The target was RNA polymerase subunit sigma-70 from Bacteroidota.

Target sequence: MLLTEPEIIKKAAAGDRSAFRMLVETHQRFVYTVAFRVLNNTNDAEDATQETFIRLWKNLPRYKAEIKLSTWLYRIVTNICLDLLKSAHYKRNRMTLDIVKQTNEIHARSADGIMQLHDLTKAVEEAAAQLPHVQKIIFVLRDLQGLSPEEVSSVLETSEKKIKSNLYHARIAIGKYLKQHYQVQNLTEL

Starting minibinder sequence: MRKLSKEQRIMLALDLGPDFLDEEEFMDLDFDNESIKKAIKKAIKKNPKLKKEYESFLEDDDD

In silico complex, binder last:
């Protein structure tokens, strides 16, 4: 059965569980990717993904086609992630994780100055983890997910001016972290 | 001829941007291949000493 996405959305909004499962299957990977890039924790990202689709199901009858479904999903998952990052429980877990990361960083920085592509991805994730929560989310949406400033503005419901300012600071902070902990010259070898 | 990986584009943008792009250019920079190559060209134009180090990233990979 070959339905268009607008047709699938309409059926799911009317309560068709089979249509809703199709939406989950289509979008779950990108929702998880966003959650993981923000939270840096597999279990938390899985939970945020599940909560995202629970909220989508509950709100889908109010969906208006003028807004892309992906924009709705970005709004839901980023709100869940931001709330989790601000919670006292996550702050305690983050402090414990930082201690473990300090122990493991020695291996990455002690390499002979050659960084593998996998290590660079991990380095960017480590650097982003140091950011204020809003700056991290903006960096993830803009620079990792490739959303335009207008799209990020729509997702976060914040002015483009504020997004650009936060992105500038995030990019500066990440760049400084990477230069401090990794050799940039190794990029030409990748 | 190769396309730059996403990770390479991030590192190049973050390394070159603060030193060779003004704030508005850096804030508006996209991390796609063409935008990064354009940023490298601007950096070389402002400081020609960078040409030897960075011009290899400007290779055309659609030939």
């Amino acid at each position: 059965m070959l339905l268009t996405e607008p047709e699938i959305i309409k059926k799911a909004a009317a309560g068709d569980r089979s249509a809703f499962r199709m939406l989950v299957e289509t979008h779950q990977r990108f929702v998880y990717t966003v959650a993981f890039r923000v939270l840096n924790n597999t279990n938390d990202a899985e939970d945020a993904t599940q909560e995202t689709f629970i909220r989508l199901w509950k709100n889908l009858p109010r969906y208006k086609a003028e807004i892309k479904l992906s924009t709705w999903l970005y709004r839901i998952v980023t709100n869940i992630c931001l709330d989790l990052l601000k919670s006292a429980h996550y702050k305690r877990n983050r402090m414990t994780l930082d201690i473990v990361k300090q122990t493991n960083e020695i291996h990455a920085r002690s390499a002979d100055g050659i960084m593998q592509l996998h290590d660079l991805t991990k380095a960017v994730e480590e650097a982003a983890a140091q950011l204020p929560h809003v700056q991290k989310i903006i960096f993830v949406l803009r620079d990792l997910q490739g959303l335009s400033p207008e799209e990020v503005s729509s997702v976060l419901e914040t002015s483009e001016k504020k997004i650009k300012s936060n992105l500038y600071h995030a990019r500066i902070a990440i760049g400084k972290y990477l230069k401090q902990h990794y050799q940039v010259q190794n990029l030409t070898e990748l | 001829m190769r396309k730059l990986s996403k990770e390479q584009r991030i590192m190049l943008a973050l390394d070159l941007g603060p030193d060779f792009l003004d704030e508005e250019e850096f804030m508006d920079l996209d991390f796609d291949n063409e935008s990064i190559k354009k940023a490298i060209k601007k950096a070389i134009k402002k400081n020609p000493k960078l040409k030897k180090e960075y011009e290899s990233f400007l290779e055309d990979d659609d030939d």

All structures and binding effects described here were computed rather than measured.

The K6R/E23P variant's predicted grip on the target was about as tight as the starting design's. Binder K6 had lain near the like-charged target R37 and hydrogen-bonded to the backbone of target L144; arginine bonded to the backbone of target D143 instead. Proline gave up most of binder E23's contact with target Y168. Neither replacement was kept.

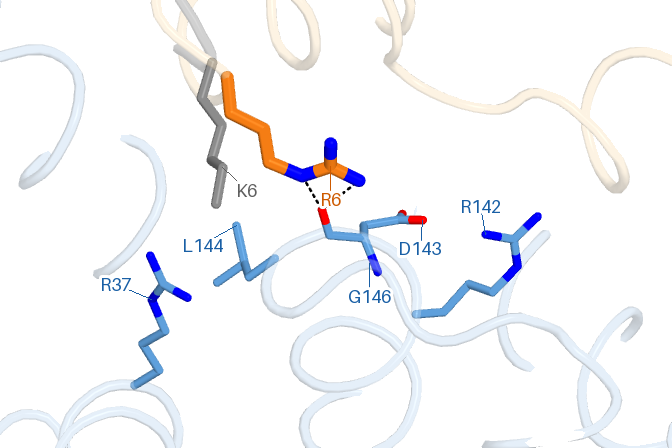
K6R near target R37, D143 and L144, with the old side chain gray, the new one orange and target residues blue. The close-ups each come from a single predicted structure, whose polar contacts are dashed; the text follows the consensus of the predictions, so the two can differ.

I10Y/M11L left predicted binding essentially unchanged. Binder I10 had only grazed target L144, whereas tyrosine reached target F139 and hydrogen-bonded to D143. Leucine at binder position 11 retained target L120 and L187 but lost L178. Gain and loss may have cancelled, and the starting design remained the running best.

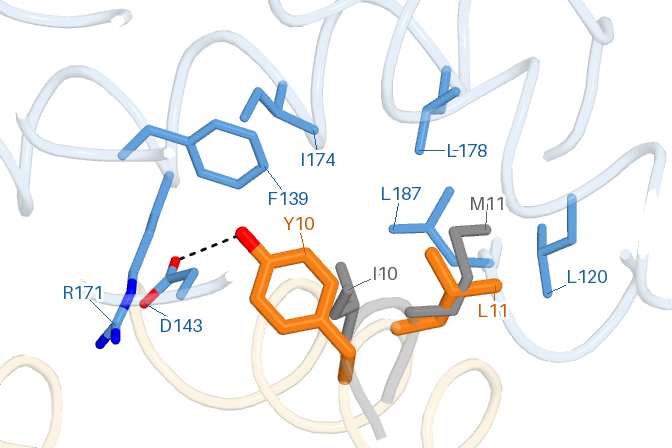
I10Y/M11L among target L120, F139, D143, L178 and L187.

The E7I variant was predicted to associate about as readily as the running best. In the binder's first helix, E7 had rested against target L120 and T121, hydrogen-bonding to the latter. Isoleucine lost that bond but extended the packing to target V124, apparently an even exchange. It was not adopted.

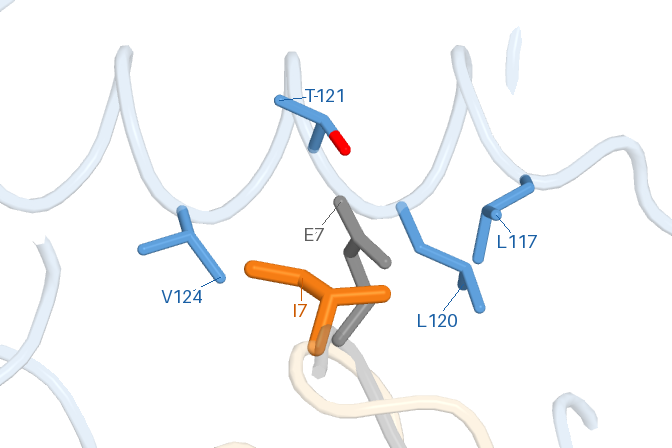
E7I beside target L120, T121 and V124.

In the E7D variant, the modelled interaction was weakened. No reliable placement emerged, so the new contacts were unknown. Aspartate, a carbon shorter than glutamate, plausibly kept the cost of a charge near target L120 while offering less surface for packing. E7 stayed.

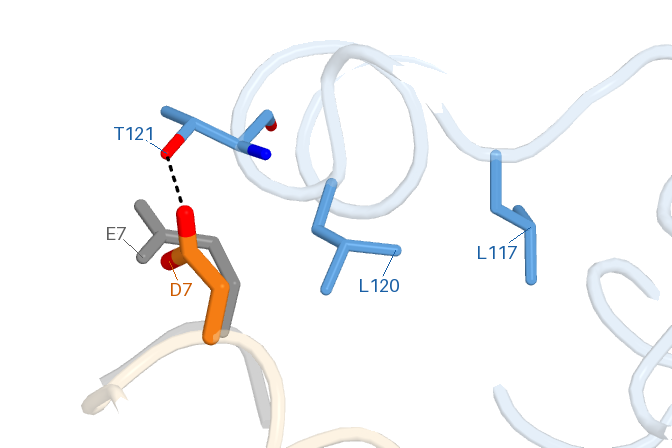
E7D with target L117, L120 and T121.

K6Y in the binder was expected to raise affinity. Where lysine had brought positive charge close to target R37, tyrosine hydrogen-bonded to that arginine and lay against target L144. A neutral ring with a polar tip seemed to suit this site better than either basic side chain. Binder M11 also moved from target L178 to T188, and the variant became the running best.

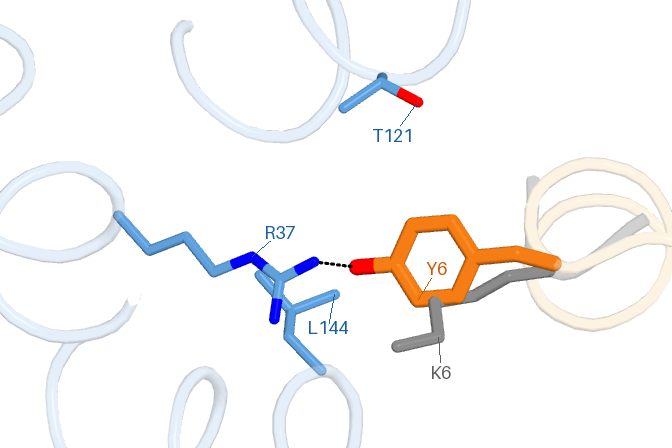
K6Y beside target R37 and L144.

Following Y6V/E23M, the binder was predicted to bind far less tightly, and its position became uncertain. Valine had neither the reach nor the hydroxyl with which binder Y6 met target L144 and R37. That may have mattered, but the residue facing target Y168 changed too. Both replacements were dropped.

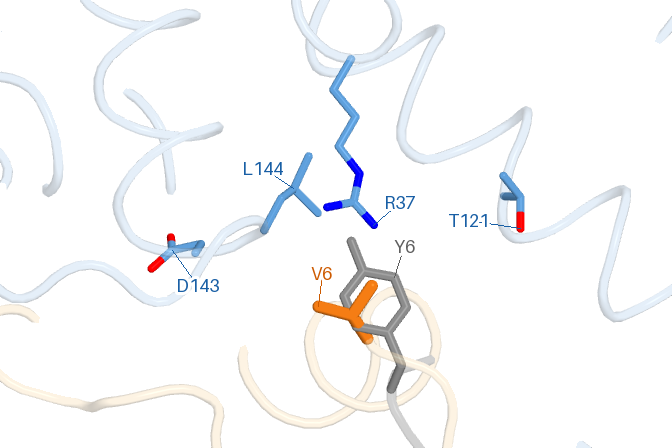
Y6V with target R37, D143 and L144.

The L29V variant's computed grip was far looser than before, and it was discarded. Binder L29, in the loop after the second helix, had made a backbone hydrogen bond with target R171. Valine could in principle do the same, so that contact alone did not explain the loss. Branching next to the backbone may have disturbed the loop, though no dependable complex was available to show it.

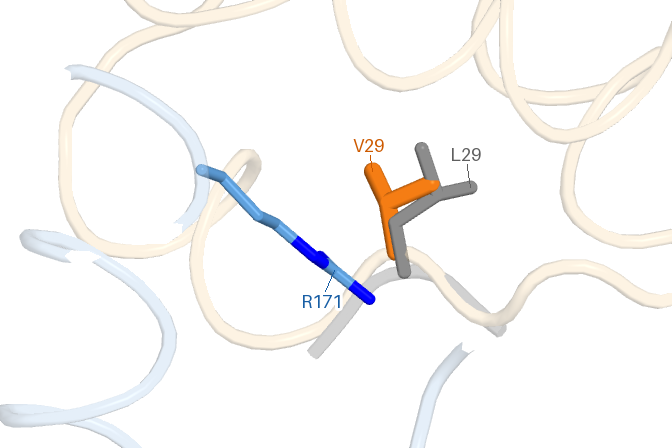
L29V near target R171.

M11A weakened predicted binding. Methionine had reached from the first helix to target L187 and T188; alanine touched target V184 instead. The binder shifted, gaining some contacts but parting its E7 from target L120 and its D15 from target N186 and the L187 backbone. A long nonpolar side chain probably helped seat this helix, and M11 was retained.

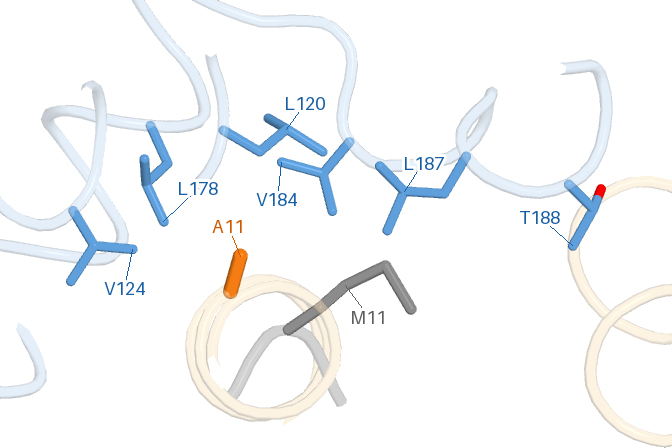
M11A among target V184, L187 and T188.

The Y6F/M11A/L14K/L29E variant was predicted to associate far less readily than the running best, with no well-defined bound arrangement. Besides repeating the unfavorable M11A, it removed the hydroxyl facing target R37, put a positive charge where binder L14 had lain against target R171 and I174, and altered the loop. Their separate costs could not be distinguished, and none was kept.

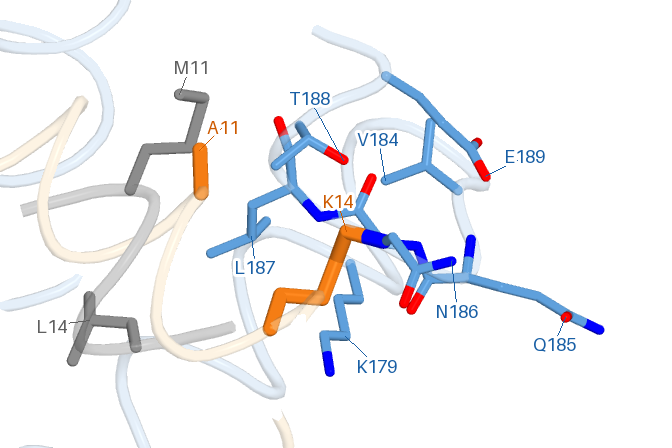
L14K and M11A, with the variant superimposed on the earlier design's pose, near target K179, V184, L187 and T188.

In the L12H/F26D variant, the computed interaction was greatly weakened. Binder L12 had scarcely met target T188, but F26, in the second helix, had covered target Y168, R171 and I172. Exchanging that ring for a small carboxylate seemed the likelier cause, although it was not tested alone and the binder could not be placed reliably. The pair was rejected.

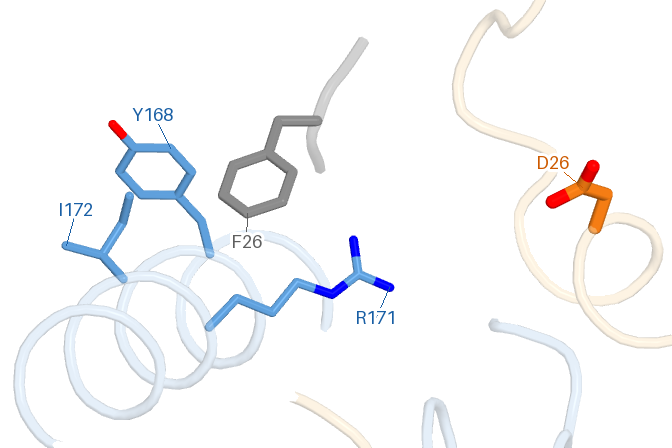
F26D, with the variant superimposed on the earlier design's pose, beside target Y168, R171 and I172.

M11T/D30Y was expected to lower affinity sharply. Threonine shortened the side chain that had met target L187 and T188, while tyrosine removed the charge behind the loop's salt bridge to target R142. Either loss could have contributed; the new geometry was uncertain, and the running best stood.

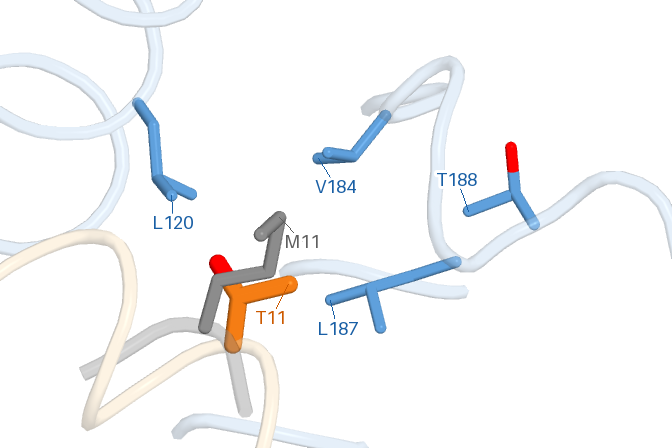
M11T with target L120, V184, L187 and T188.

Following I10A/Y54Q, the binder was predicted to hold the target much less tightly. Binder I10 had only brushed target V124 and L144, and Y54, in the fourth helix, had leaned on target T188. These modest contacts hardly explained so large a loss, and no clear bound structure emerged. The two side chains may also have supported the binder's own fold, and both were retained.

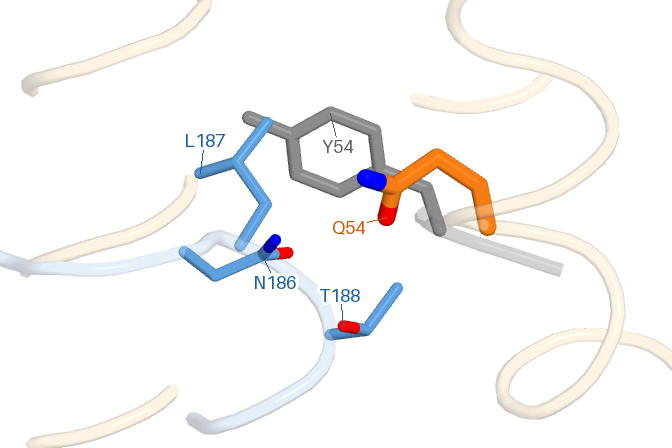
Y54Q near target N186, L187 and T188.

The E7I/D15M variant's predicted grip was far tighter than before. Binder I7 gave up the hydrogen bond to target T121 and nestled among L117, L120, T121 and V124. Binder D15 had formed a salt bridge with target K179 and bonds to the backbone of L187 and T188; methionine instead lay along target L178, K179 and V184. The binder shifted, losing the links from its D28 to target K164 and its L29 to target R171.

A more continuous nonpolar face on the first helix apparently outweighed these polar losses. E7I had been neutral by itself, before K6Y, which suggested a role for M15, alone or in cooperation. Both replacements joined the running best.

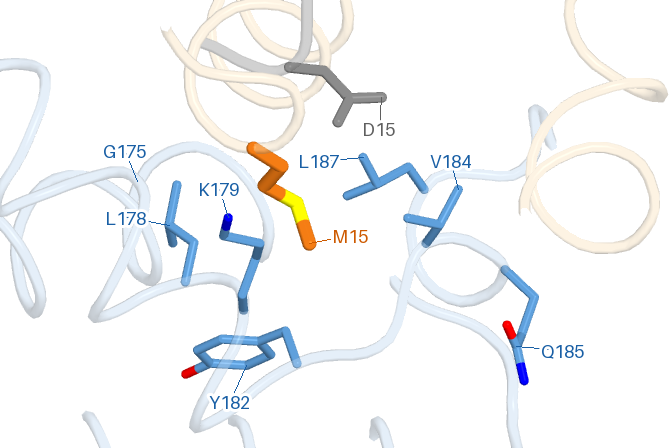
D15M beside target L178, K179 and V184.

M15F/E53Q weakened modelled binding. Phenylalanine kept target L178 and K179 and added Y182, Q183 and L187, but left V184, which binder Q53 now engaged. The broader contacts did not explain the decline; a rigid ring may have fitted less comfortably than flexible methionine. Neither replacement was carried forward.

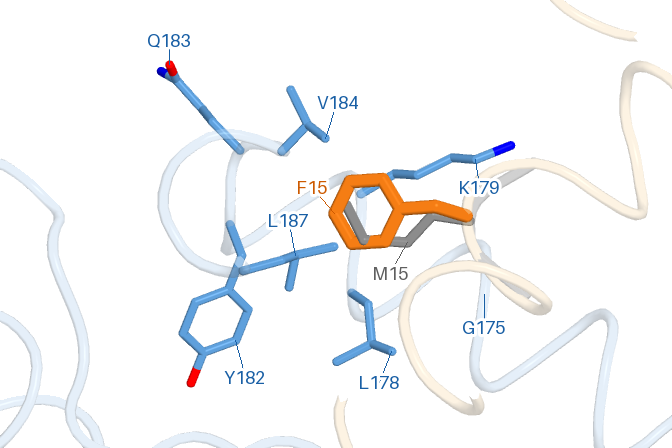
M15F among target L178, K179, Y182, Q183 and L187.

The E23I/F26L variant was predicted to associate more readily than the running best, and succeeded it. Isoleucine maintained the contact with target Y168, while leucine preserved the packing against target Y168, R171 and I172 and the backbone bond to R171. Binder D28 and L29 recovered their links to target K164 and R171, and binder R2 bonded to the backbone of target E189. The pair may have let the second helix and loop settle more favorably.

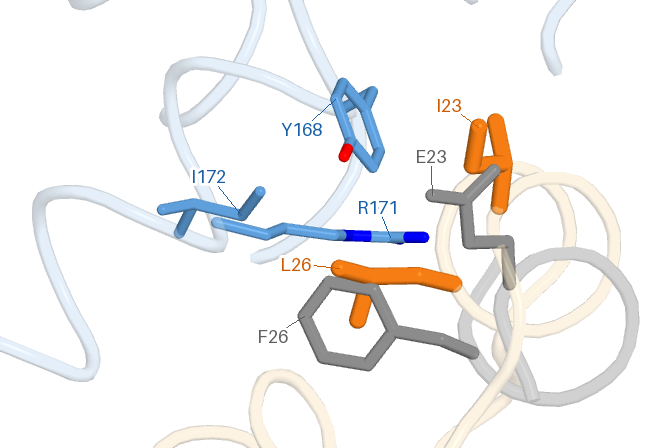
E23I/F26L beside target Y168, R171 and I172.

In the I10L/L14Y variant, the predicted interaction was severely weakened. Binder L10 met target V124 and D143, and Y14 kept leucine's contacts with target F139, R171 and I174 while adding a hydrogen bond to D143. Elsewhere, however, binder R2, S5 and L29 lost their respective holds on target E189, L117 and R171. The larger ring may have crowded the interface, though it was not tested separately. The variant was set aside.

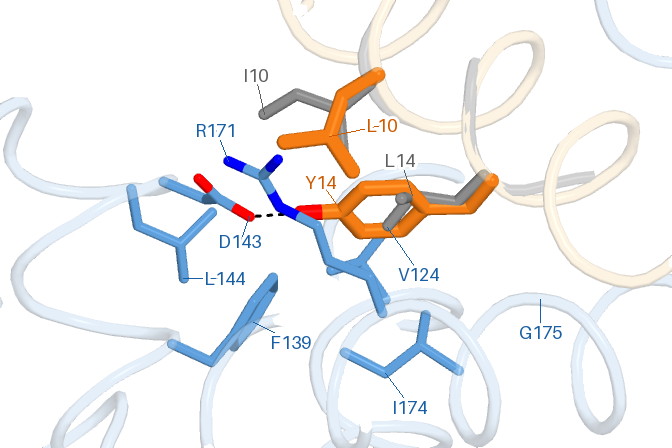
I10L/L14Y among target V124, F139, D143, R171 and I174.

L12I/L16I/I23K/N33M was expected to raise affinity. Binder L12 had rested on target L187, whereas I12 only skimmed V184 and L187. K23 lay against target Y168 as isoleucine had, and binder positions 16 and 33 made no persistent target contact before or after. The contacts offered no clear explanation for the gain, and all four replacements were kept.

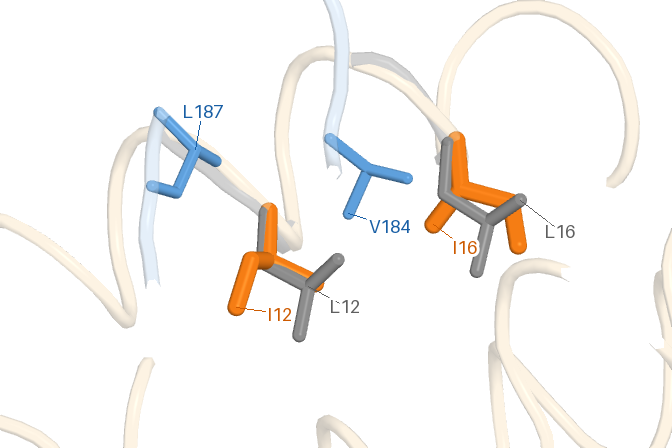
L12I and L16I with target V184 and L187.

This last variant was the best overall, with predicted binding far stronger than at the start. It carried K6Y/E7I/L12I/D15M/L16I/E23K/F26L/N33M.

Final binder sequence: MRKLSYIQRIMIALMIGPDFLDKEELMDLDFDMESIKKAIKKAIKKNPKLKKEYESFLEDDDD

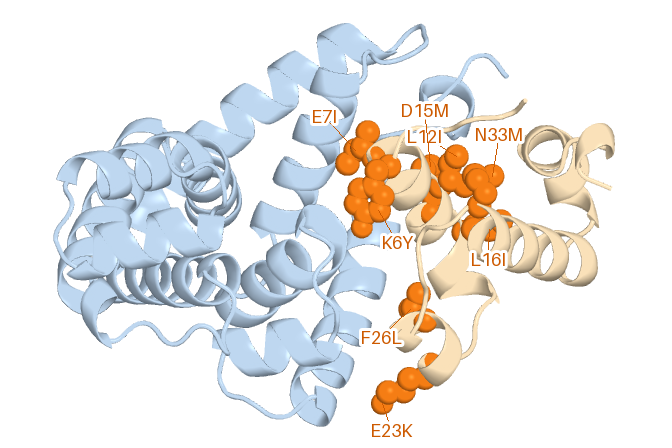
The whole final complex, with the target pale blue, the binder pale orange and side chains that differ from the start as orange spheres.

The predictions favored a first helix with an aliphatic face: binder I7 against target L120, T121 and V124; M11 against target L120, V124, L178 and L187; L14 against target F139, R171 and I174; and M15 against target L178 and K179. Binder position 6 favored tyrosine, which finally lay against target D143 and bonded to its backbone.

In the second helix, the predictions favored a substantial nonpolar side chain such as leucine at binder position 26, over target Y168, R171 and I172, while position 23 tolerated varied chemistry. Polar links completed the interface, joining binder D19, D28 and D30 to target K179, K164 and R142, respectively, and the binder's L29 backbone to target R171.

The predictions argued against shortening binder position 7 to aspartate, 11 to alanine or 29 to valine. Less certainly, because other replacements accompanied them, they disfavored rings at 14 or 15, charges at 14 or 26, and the loss of D30 or Y54. Added contacts were no guarantee of better predicted binding, which seemed to depend on both helices and the loop fitting the target together.